Mutating a nanobody against a bacterial methyltransferase

The target is a bacterial methylated-DNA--[protein]-cysteine S-methyltransferase.

Target sequence: MTYPSRFTQRVYDAVRLVPRGRVTTYSAVATLVLAPRAARAVGQALRAGKWEPGTVPWHRVINAQGEISFKGDLVRATRQRALLEEEGIAFDEAERVNLDRFGWWG

Starting nanobody, numbered sequentially rather than by an antibody scheme: EVQLVESGGGLVQPGRSLTLSCAASGFTIRGIVMGWYRQAPGKQRELVAAIFGRRTEYADSVKGRFTISRDNAKNSIYLQMNSLRPEDTALYYCAAFLAEFLDVYEYWGQGTQVTVSS

Backbone model:
Amino acid sequence: MTYPSRFTQRVYDAVRLVPRGRVTTYSAVATLVLAPRAARAVGQALRAGKWEPGTVPWHRVINAQGEISFKGDLVRATRQRALLEEEGIAFDEAERVNLDRFGWWG
Amino acid sequence: EVQLVESGGGLVQPGRSLTLSCAASGFTIRGIVMGWYRQAPGKQRELVAAIFGRRTEYADSVKGRFTISRDNAKNSIYLQMNSLRPEDTALYYCAAFLAEFLDVYEYWGQGTQVTVSS
């Protein structure tokens, strides 16, 4: 078993706080874990997936434009959209989530 | 009943262009995550280009040379391949990723061969 770093553990703990039916951003998570310049590293931690299945709501984290990241992993992107829609999150015609309506900032 | 049919492959000289087409049936491509993949002999299949809504992404090796596009009226996606190199030689596949409930299903075409040679 490979343990996540302390930073990665803090990211997972922060993401667990995002309520069902809400989303947050990579930069908001970085701020919550007291590393506000580390948004890219937050994304890396969530892509690494060092958690037990179903224990971190990684799908609730999207970019600052309200968009799902799909670079390199089209199955993951498709799953993320489905998970968000099941929670009642709406996507507009540009495939964006309205962060004023659905955002959660801590 | 979902089908993806690729066409447009062939033998071309380096520096030339090709357009690949992928016609979808059994679903409407609007809003669906789709992409072009390729597999050269002895190598793993790799993502070449992806399209999701109005957004596109490309493998570093093809940026600036290849363009993915979508035509919803023809229910098709395309791959414009310019400045072809021998390294682009591969079997090219169209793929679509559909969610039913929370399950993701992958659909693949049979592929179209692109060979870039002198």
């Amino acid at each position: 078993m490979t343990y996540p770093s302390r930073f990665t553990q803090r990211v997972y703990d922060a993401v667990r706080l995002v309520p069902r039916g809400r989303v947050t951003t990579y930069s908001a998570v970085a701020t919550l874990v007291l590393a506000p310049r580390a948004a890219r590293a937050v994304g890396q931690a969530l892509r690494a997936g060092k958690w037990e299945p179903g224990t971190v709501p990684w799908h609730r984290v999207i970019n600052a434009q309200g968009e799902i990241s799909f670079k390199g992993d089209l199955v993951r992107a498709t799953r993320q959209r489905a998970l968000l829609e099941e929670e009642g999150i709406a996507f507009d015609e540009a495939e964006r989530v309205n962060l004023d309506r659905f955002g959660w900032w801590g | 009943e979902v089908q993806l049919v690729e066409s447009g492959g062939g033998l071309v000289q380096p520096g030339r262009s090709l357009t690949l087409s992928c016609a979808a049936s059994g679903f409407t491509i609007r809003g669906i995550v789709m992409g072009w993949y390729r597999q050269a002999p002895g190598k793993q299949r790799e993502l070449v280009a992806a399209i999701f809504g109005r957004r596109t992404e490309y493998a570093d090796s093809v940026k600036g040379r290849f363009t993915i596009s979508r035509d919803n009226a023809k229910n098709s996606i395309y791959l414009q391949m310019n400045s072809l190199r021998p390294e682009d030689t591969a079997l090219y596949y169209c793929a679509a990723f559909l969610a039913e409930f929370l399950d993701v299903y992958e659909y693949w075409g049979q592929g179209t061969q692109v060979t870039v040679s002198s």

Every structure and binding outcome here is a prediction drawn from a modeled interface, not a measurement.

Round 1. The binder mutation F52→L, in CDR2, is computed to be favorable. The phenylalanine lies against target F70, R81 and E95, while the leucine keeps F70 and E95 and lets go of R81. A lost contact does not explain the gain, though a smaller, more flexible hydrophobic side chain may settle more easily beside F70. This variant becomes the template, the best design so far, on which further mutations are made.

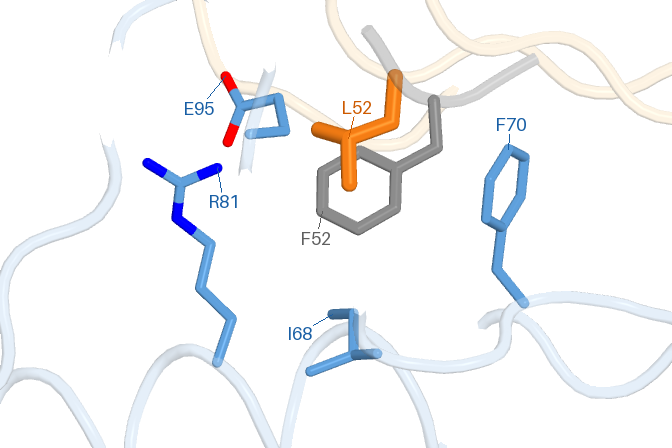
Binder mutation F52→L, with the old side chain in gray, the new one in orange, and target I68, F70, R81 and E95 in blue. Throughout, dashed lines are the polar contacts of just the one model drawn; only those that persist from model to model count as bonds in the text.

Round 2. With G35→F in CDR1 and T56→L in CDR2, computed binding goes down sharply. In the template, binder G35 only grazes target L74, as T56 does target F70. The variant cannot be placed reliably on the target. A phenyl ring may crowd L74 where glycine leaves room, but the effects of the two mutations cannot be separated. Neither is kept.

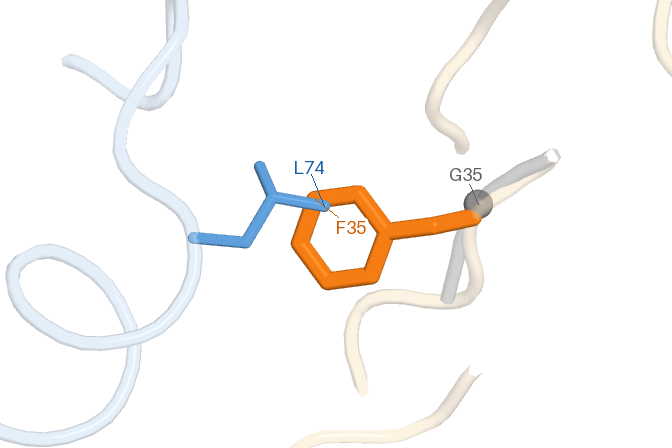
G35→F near target L74, with the variant overlaid on the template's pose.

Round 3. F97→M, in CDR3, leaves computed binding about the same. Methionine covers target L74, V75 and T78 just as phenylalanine does, which suggests that this helical patch does not need an aromatic partner. The template retains F97.

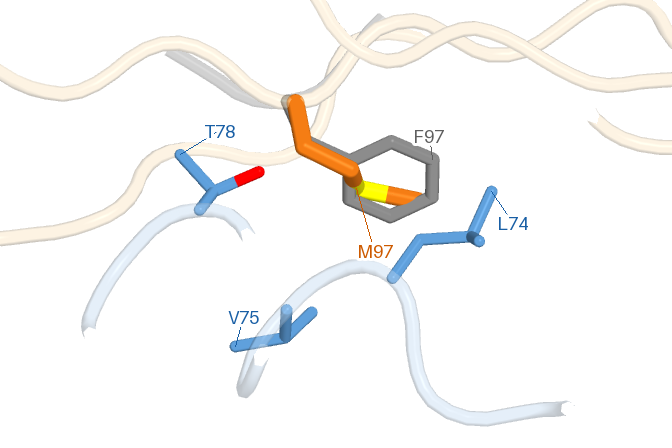
F97→M beside target L74, V75 and T78.

Round 4. The CDR2 pair R55→V and E57→N is computed to be strongly unfavorable. Binder R55 rests on target E67 and F70, forming a salt bridge with E67 and a hydrogen bond to the backbone of target I68, while binder E57 lies against target F70 and K71. No dependable bound arrangement emerges for the variant. Changing both side chains may loosen the hold on this target loop, though neither mutation can be blamed alone. The template stands.

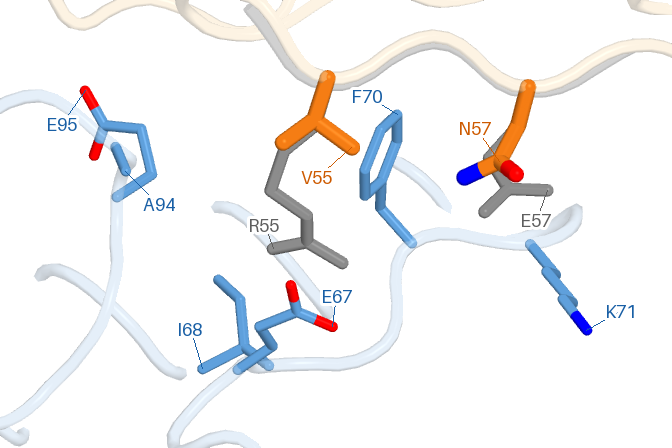
R55→V and E57→N, overlaid on the template's pose, with target E67, I68, F70, K71, A94 and E95.

Round 5. Computed binding for A50→F, in CDR2, goes down. Both side chains touch target F70 and L74, but with phenylalanine present, binder L52 loses target F70 and binder E57 loses target F70 and K71. The ring probably acts as a wedge that holds its neighbors off the target loop. A50 stays.

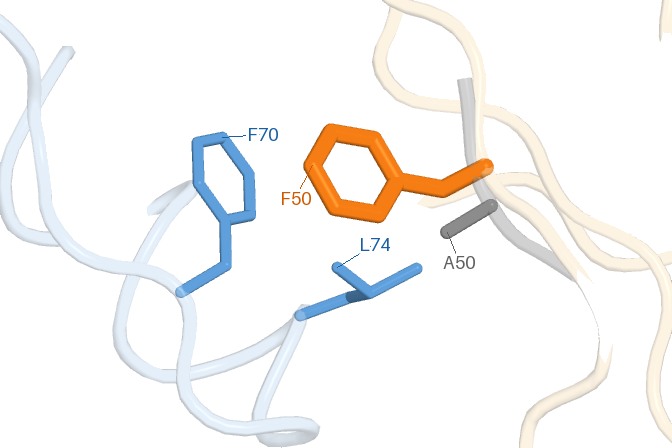
A50→F next to target F70 and L74.

Round 6. V104→T, in CDR3, is computed to be unfavorable. Valine sits against V75, T78 and R79 on the target helix, whereas threonine reaches only V75 and T78. The two side chains are nearly the same shape, so the likely cost is the exchange of a methyl group for a hydroxyl at a site suited to nonpolar packing. The mutation is dropped.

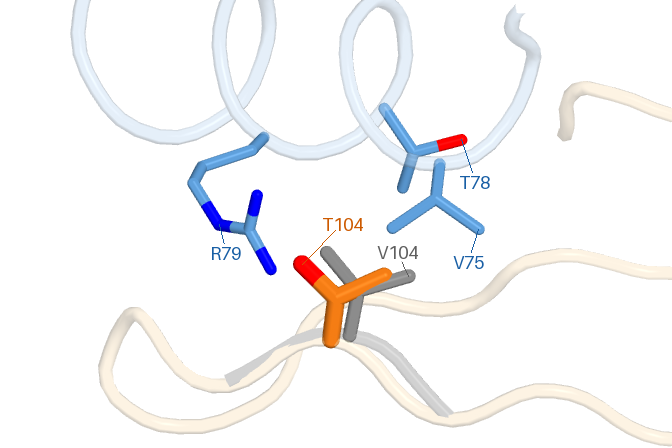
V104→T with target V75, T78 and R79.

Round 7. At the same position, V104→Y sends computed binding far down. In place of valine's fit against target V75, T78 and R79, there is no trustworthy placement of the binder, and so no new contacts to inspect. Tyrosine is plausibly too large for the space against the helix. The template is unchanged.

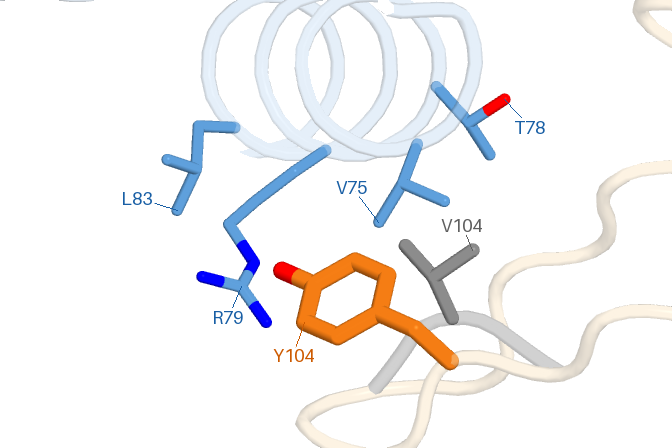
V104→Y with target V75, T78, R79 and L83.

Round 8. V104→R is computed to be highly unfavorable. Arginine gives up valine's contacts with target V75, T78 and R79 without forming any lasting ones of its own, and binder L102 also parts from target L83. Its length and a positive charge near target R79 may both count against it. Valine is retained, and the threonine, tyrosine and arginine results together point to a need for a compact, nonpolar side chain.

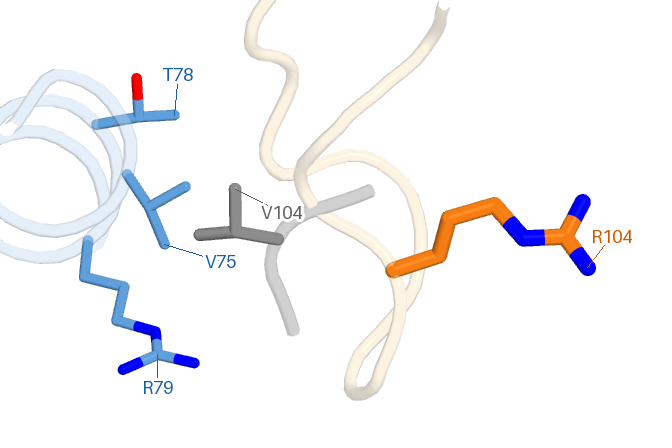
V104→R alongside target V75, T78 and R79.

Round 9. F97→T is computed to be roughly neutral. Threonine keeps target V75 and T78 but no longer reaches L74, while binder V33 picks up a contact with target F70. That gain may offset the loss, allowing a much smaller side chain to serve. F97 remains in the template.

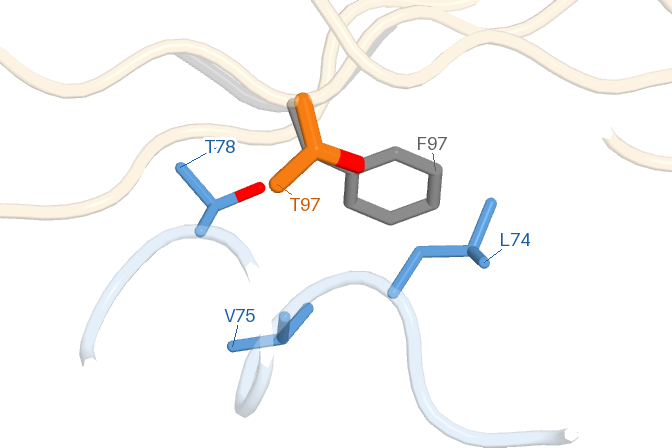
F97→T near target L74, V75 and T78.

Round 10. With R55→T in CDR2, computed binding goes up. Arginine's salt bridge to target E67 and its hydrogen bond to the target I68 backbone disappear, but threonine hydrogen-bonds to E67 and still lies against E67 and F70. Elsewhere, binder V33 gains target T78, binder L52 reaches target R81, and binder R54 forms a backbone-to-backbone hydrogen bond with target A94. A short polar side chain seems to let CDR2 sit closer, which may be worth more than an exposed salt bridge. The template now carries F52→L and R55→T.

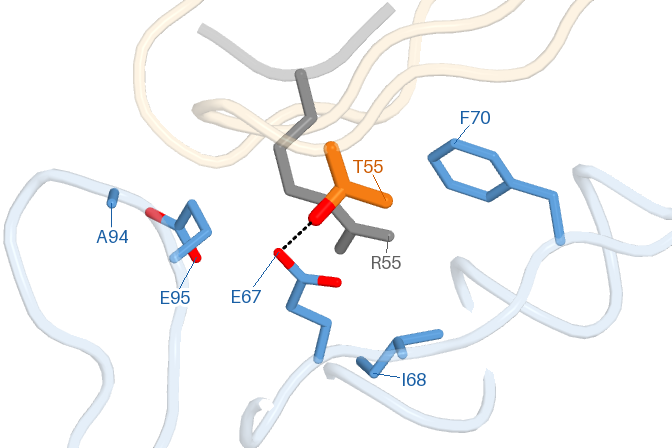
R55→T among target E67, I68, F70, A94 and E95.

Round 11. The CDR1 mutation G31→Y is computed to be unfavorable. The glycine backbone hydrogen-bonds to target R81, whereas tyrosine merely brushes target R81 and E95. The bulky residue appears to cost a polar interaction and offer little in return, and it is not adopted.

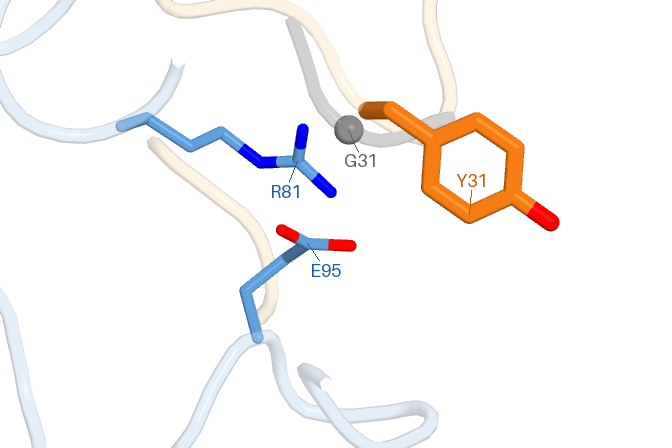
G31→Y beside target R81 and E95.

Round 12. When L52→V in CDR2 is combined with F97→I in CDR3, computed binding goes down steeply. Valine keeps target F70 and E95 but loses leucine's contact with R81, and binder T55 no longer packs against target E67. Isoleucine meets target L74, V75 and T78, as phenylalanine does. The visible losses lie in CDR2, hinting that valine is too short, but neither mutation is tested alone. Both are discarded.

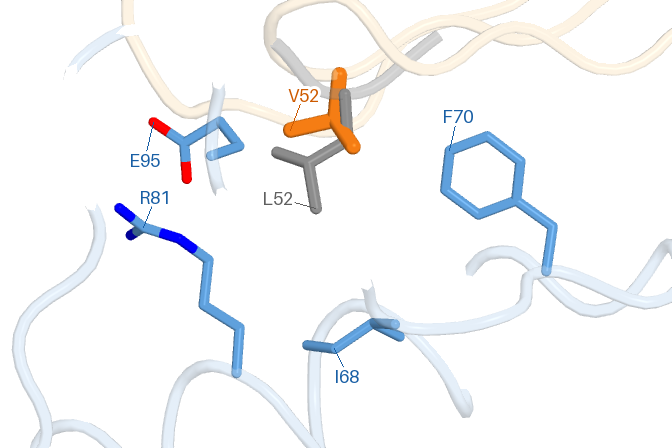
L52→V with target I68, F70, R81 and E95.

Round 13. R54→D in CDR2 together with L102→G in CDR3 is computed to be favorable. Aspartate preserves both the packing and the backbone-to-backbone hydrogen bond that arginine makes with target A94. Binder position 102 trades leucine's contact with target L83 for a hydrogen bond from the glycine backbone to target R79. Glycine may let CDR3 bend toward the helix, and a negative charge may better suit nearby target R96, but the gain can be credited only to the pair. Both mutations join the template.

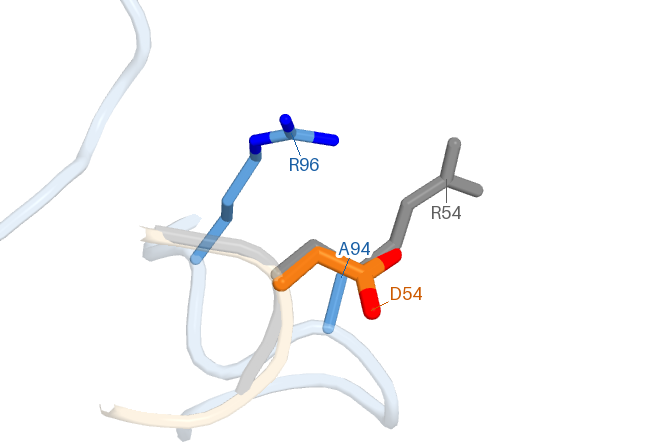
R54→D near target A94 and R96.

Round 14. G31→S makes little difference to computed binding. Glycine's backbone hydrogen bond to target R81 gives way to a serine hydrogen bond with target E95. Unlike tyrosine, the small polar residue apparently replaces what it removes. The template keeps G31.

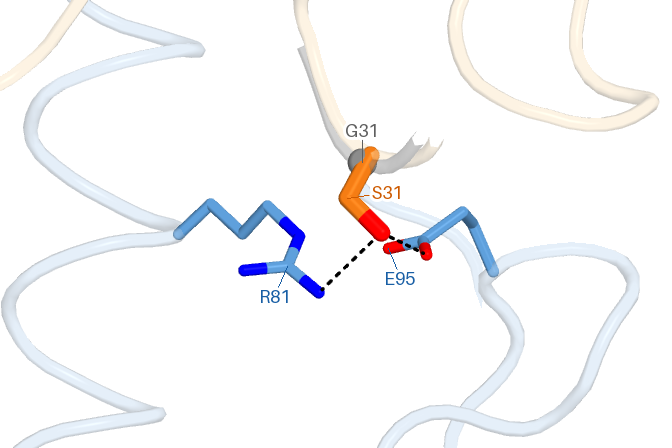
G31→S next to target R81 and E95.

Round 15. The CDR2 mutations G53→S and T56→I are computed to be very unfavorable. Glycine only skims target A94 and E95, while serine presses against both and hydrogen-bonds to the backbone of target E93. Binder position 56 stays at the fringe of target F70. However, binder D54 loses its backbone hydrogen bond with target A94, binder L52 loses target I68, and binder V33 loses target A77. The new local contacts may come at the price of a displaced loop, although either mutation could be responsible. Neither is carried forward.

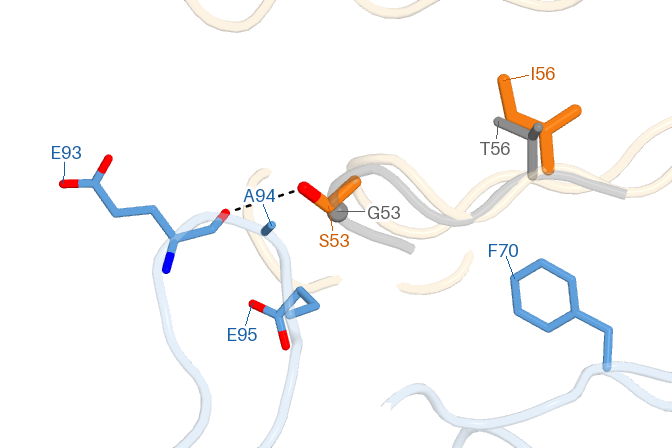
G53→S and T56→I with target F70, E93, A94 and E95.

Round 16. For F97→S, computed binding goes down by a wide margin. Serine touches target L74 and hydrogen-bonds to T78 through both side chain and backbone, but phenylalanine's packing against V75 and T78 is gone. The backbone hydrogen bond of binder G31 moves from target R81 to E95, and binder D54 gains a salt bridge with target R96. Meanwhile, binder A50 loses target L74, and binder E57 loses its hydrogen bond to the target G72 backbone. Since methionine and threonine are tolerated, the position probably needs enough nonpolar surface to cover V75 and T78, and added polar bonds do not seem to compensate. F97 is kept.

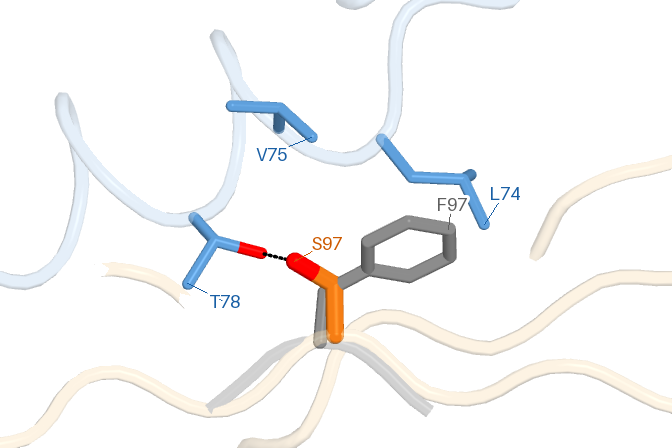
F97→S alongside target L74, V75 and T78.

Round 17. F101→D, in CDR3, leaves computed binding essentially level. Neither residue makes a persistent contact with the target, which probably explains why so large a change in chemistry matters so little. The template keeps F101.

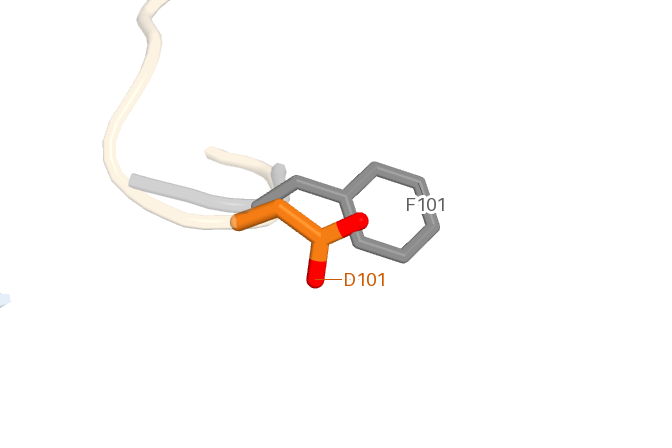
F101→D, with no target residue close enough to be drawn.

The best design is the template from round 13, which carries F52→L, R54→D, R55→T and L102→G. Its computed binding is far better than that of the starting nanobody, and its interface is predicted with confidence.

Final sequence: EVQLVESGGGLVQPGRSLTLSCAASGFTIRGIVMGWYRQAPGKQRELVAAILGDTTEYADSVKGRFTISRDNAKNSIYLQMNSLRPEDTALYYCAAFLAEFGDVYEYWGQGTQVTVSS

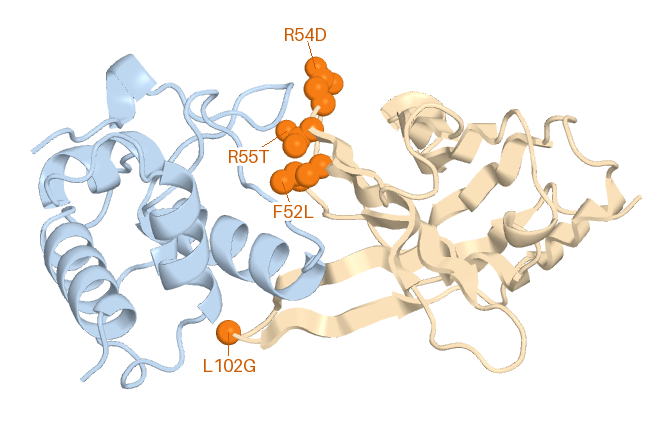
The whole final complex, with the target in pale blue, the binder in pale orange, and side chains that differ from the start as orange spheres.

Against this target, the predictions favor a largely nonpolar binder surface fitted around target F70 and the helix face bearing L74, V75 and T78. Binder V33, A50 and L52 gather around F70, framework Y37 and L47 help cover L74, and F97, V104 and E106 lie along the helix. Size appears to matter closely: position 50 does better small, 52 does better as leucine than as phenylalanine, and 104 does best as compact, nonpolar valine. Position 97 is more forgiving, accepting phenylalanine, methionine or threonine, all of which pack against target V75 and T78.

Around that core, the favored design relies on hydrogen bonds, many involving the backbone. A short polar side chain at binder position 55 engages target E67, and binder E57 bonds to the backbone of target K71 and G72. The backbones of binder G31, D54 and G102 meet target R81, A94 and R79, respectively, with D54 and G102 supported only as a pair. Position 31 tolerates serine as well as glycine.

The predictions argue against bulky residues at binder positions 31, 50 and 104, polar or positively charged ones at 104, and serine at 97. They also disfavor the paired mutations tried at 35 and 56, 55 and 57, 52 and 97, and 53 and 56. A new hydrogen bond or salt bridge is not expected to help if it comes at the cost of the surrounding packing.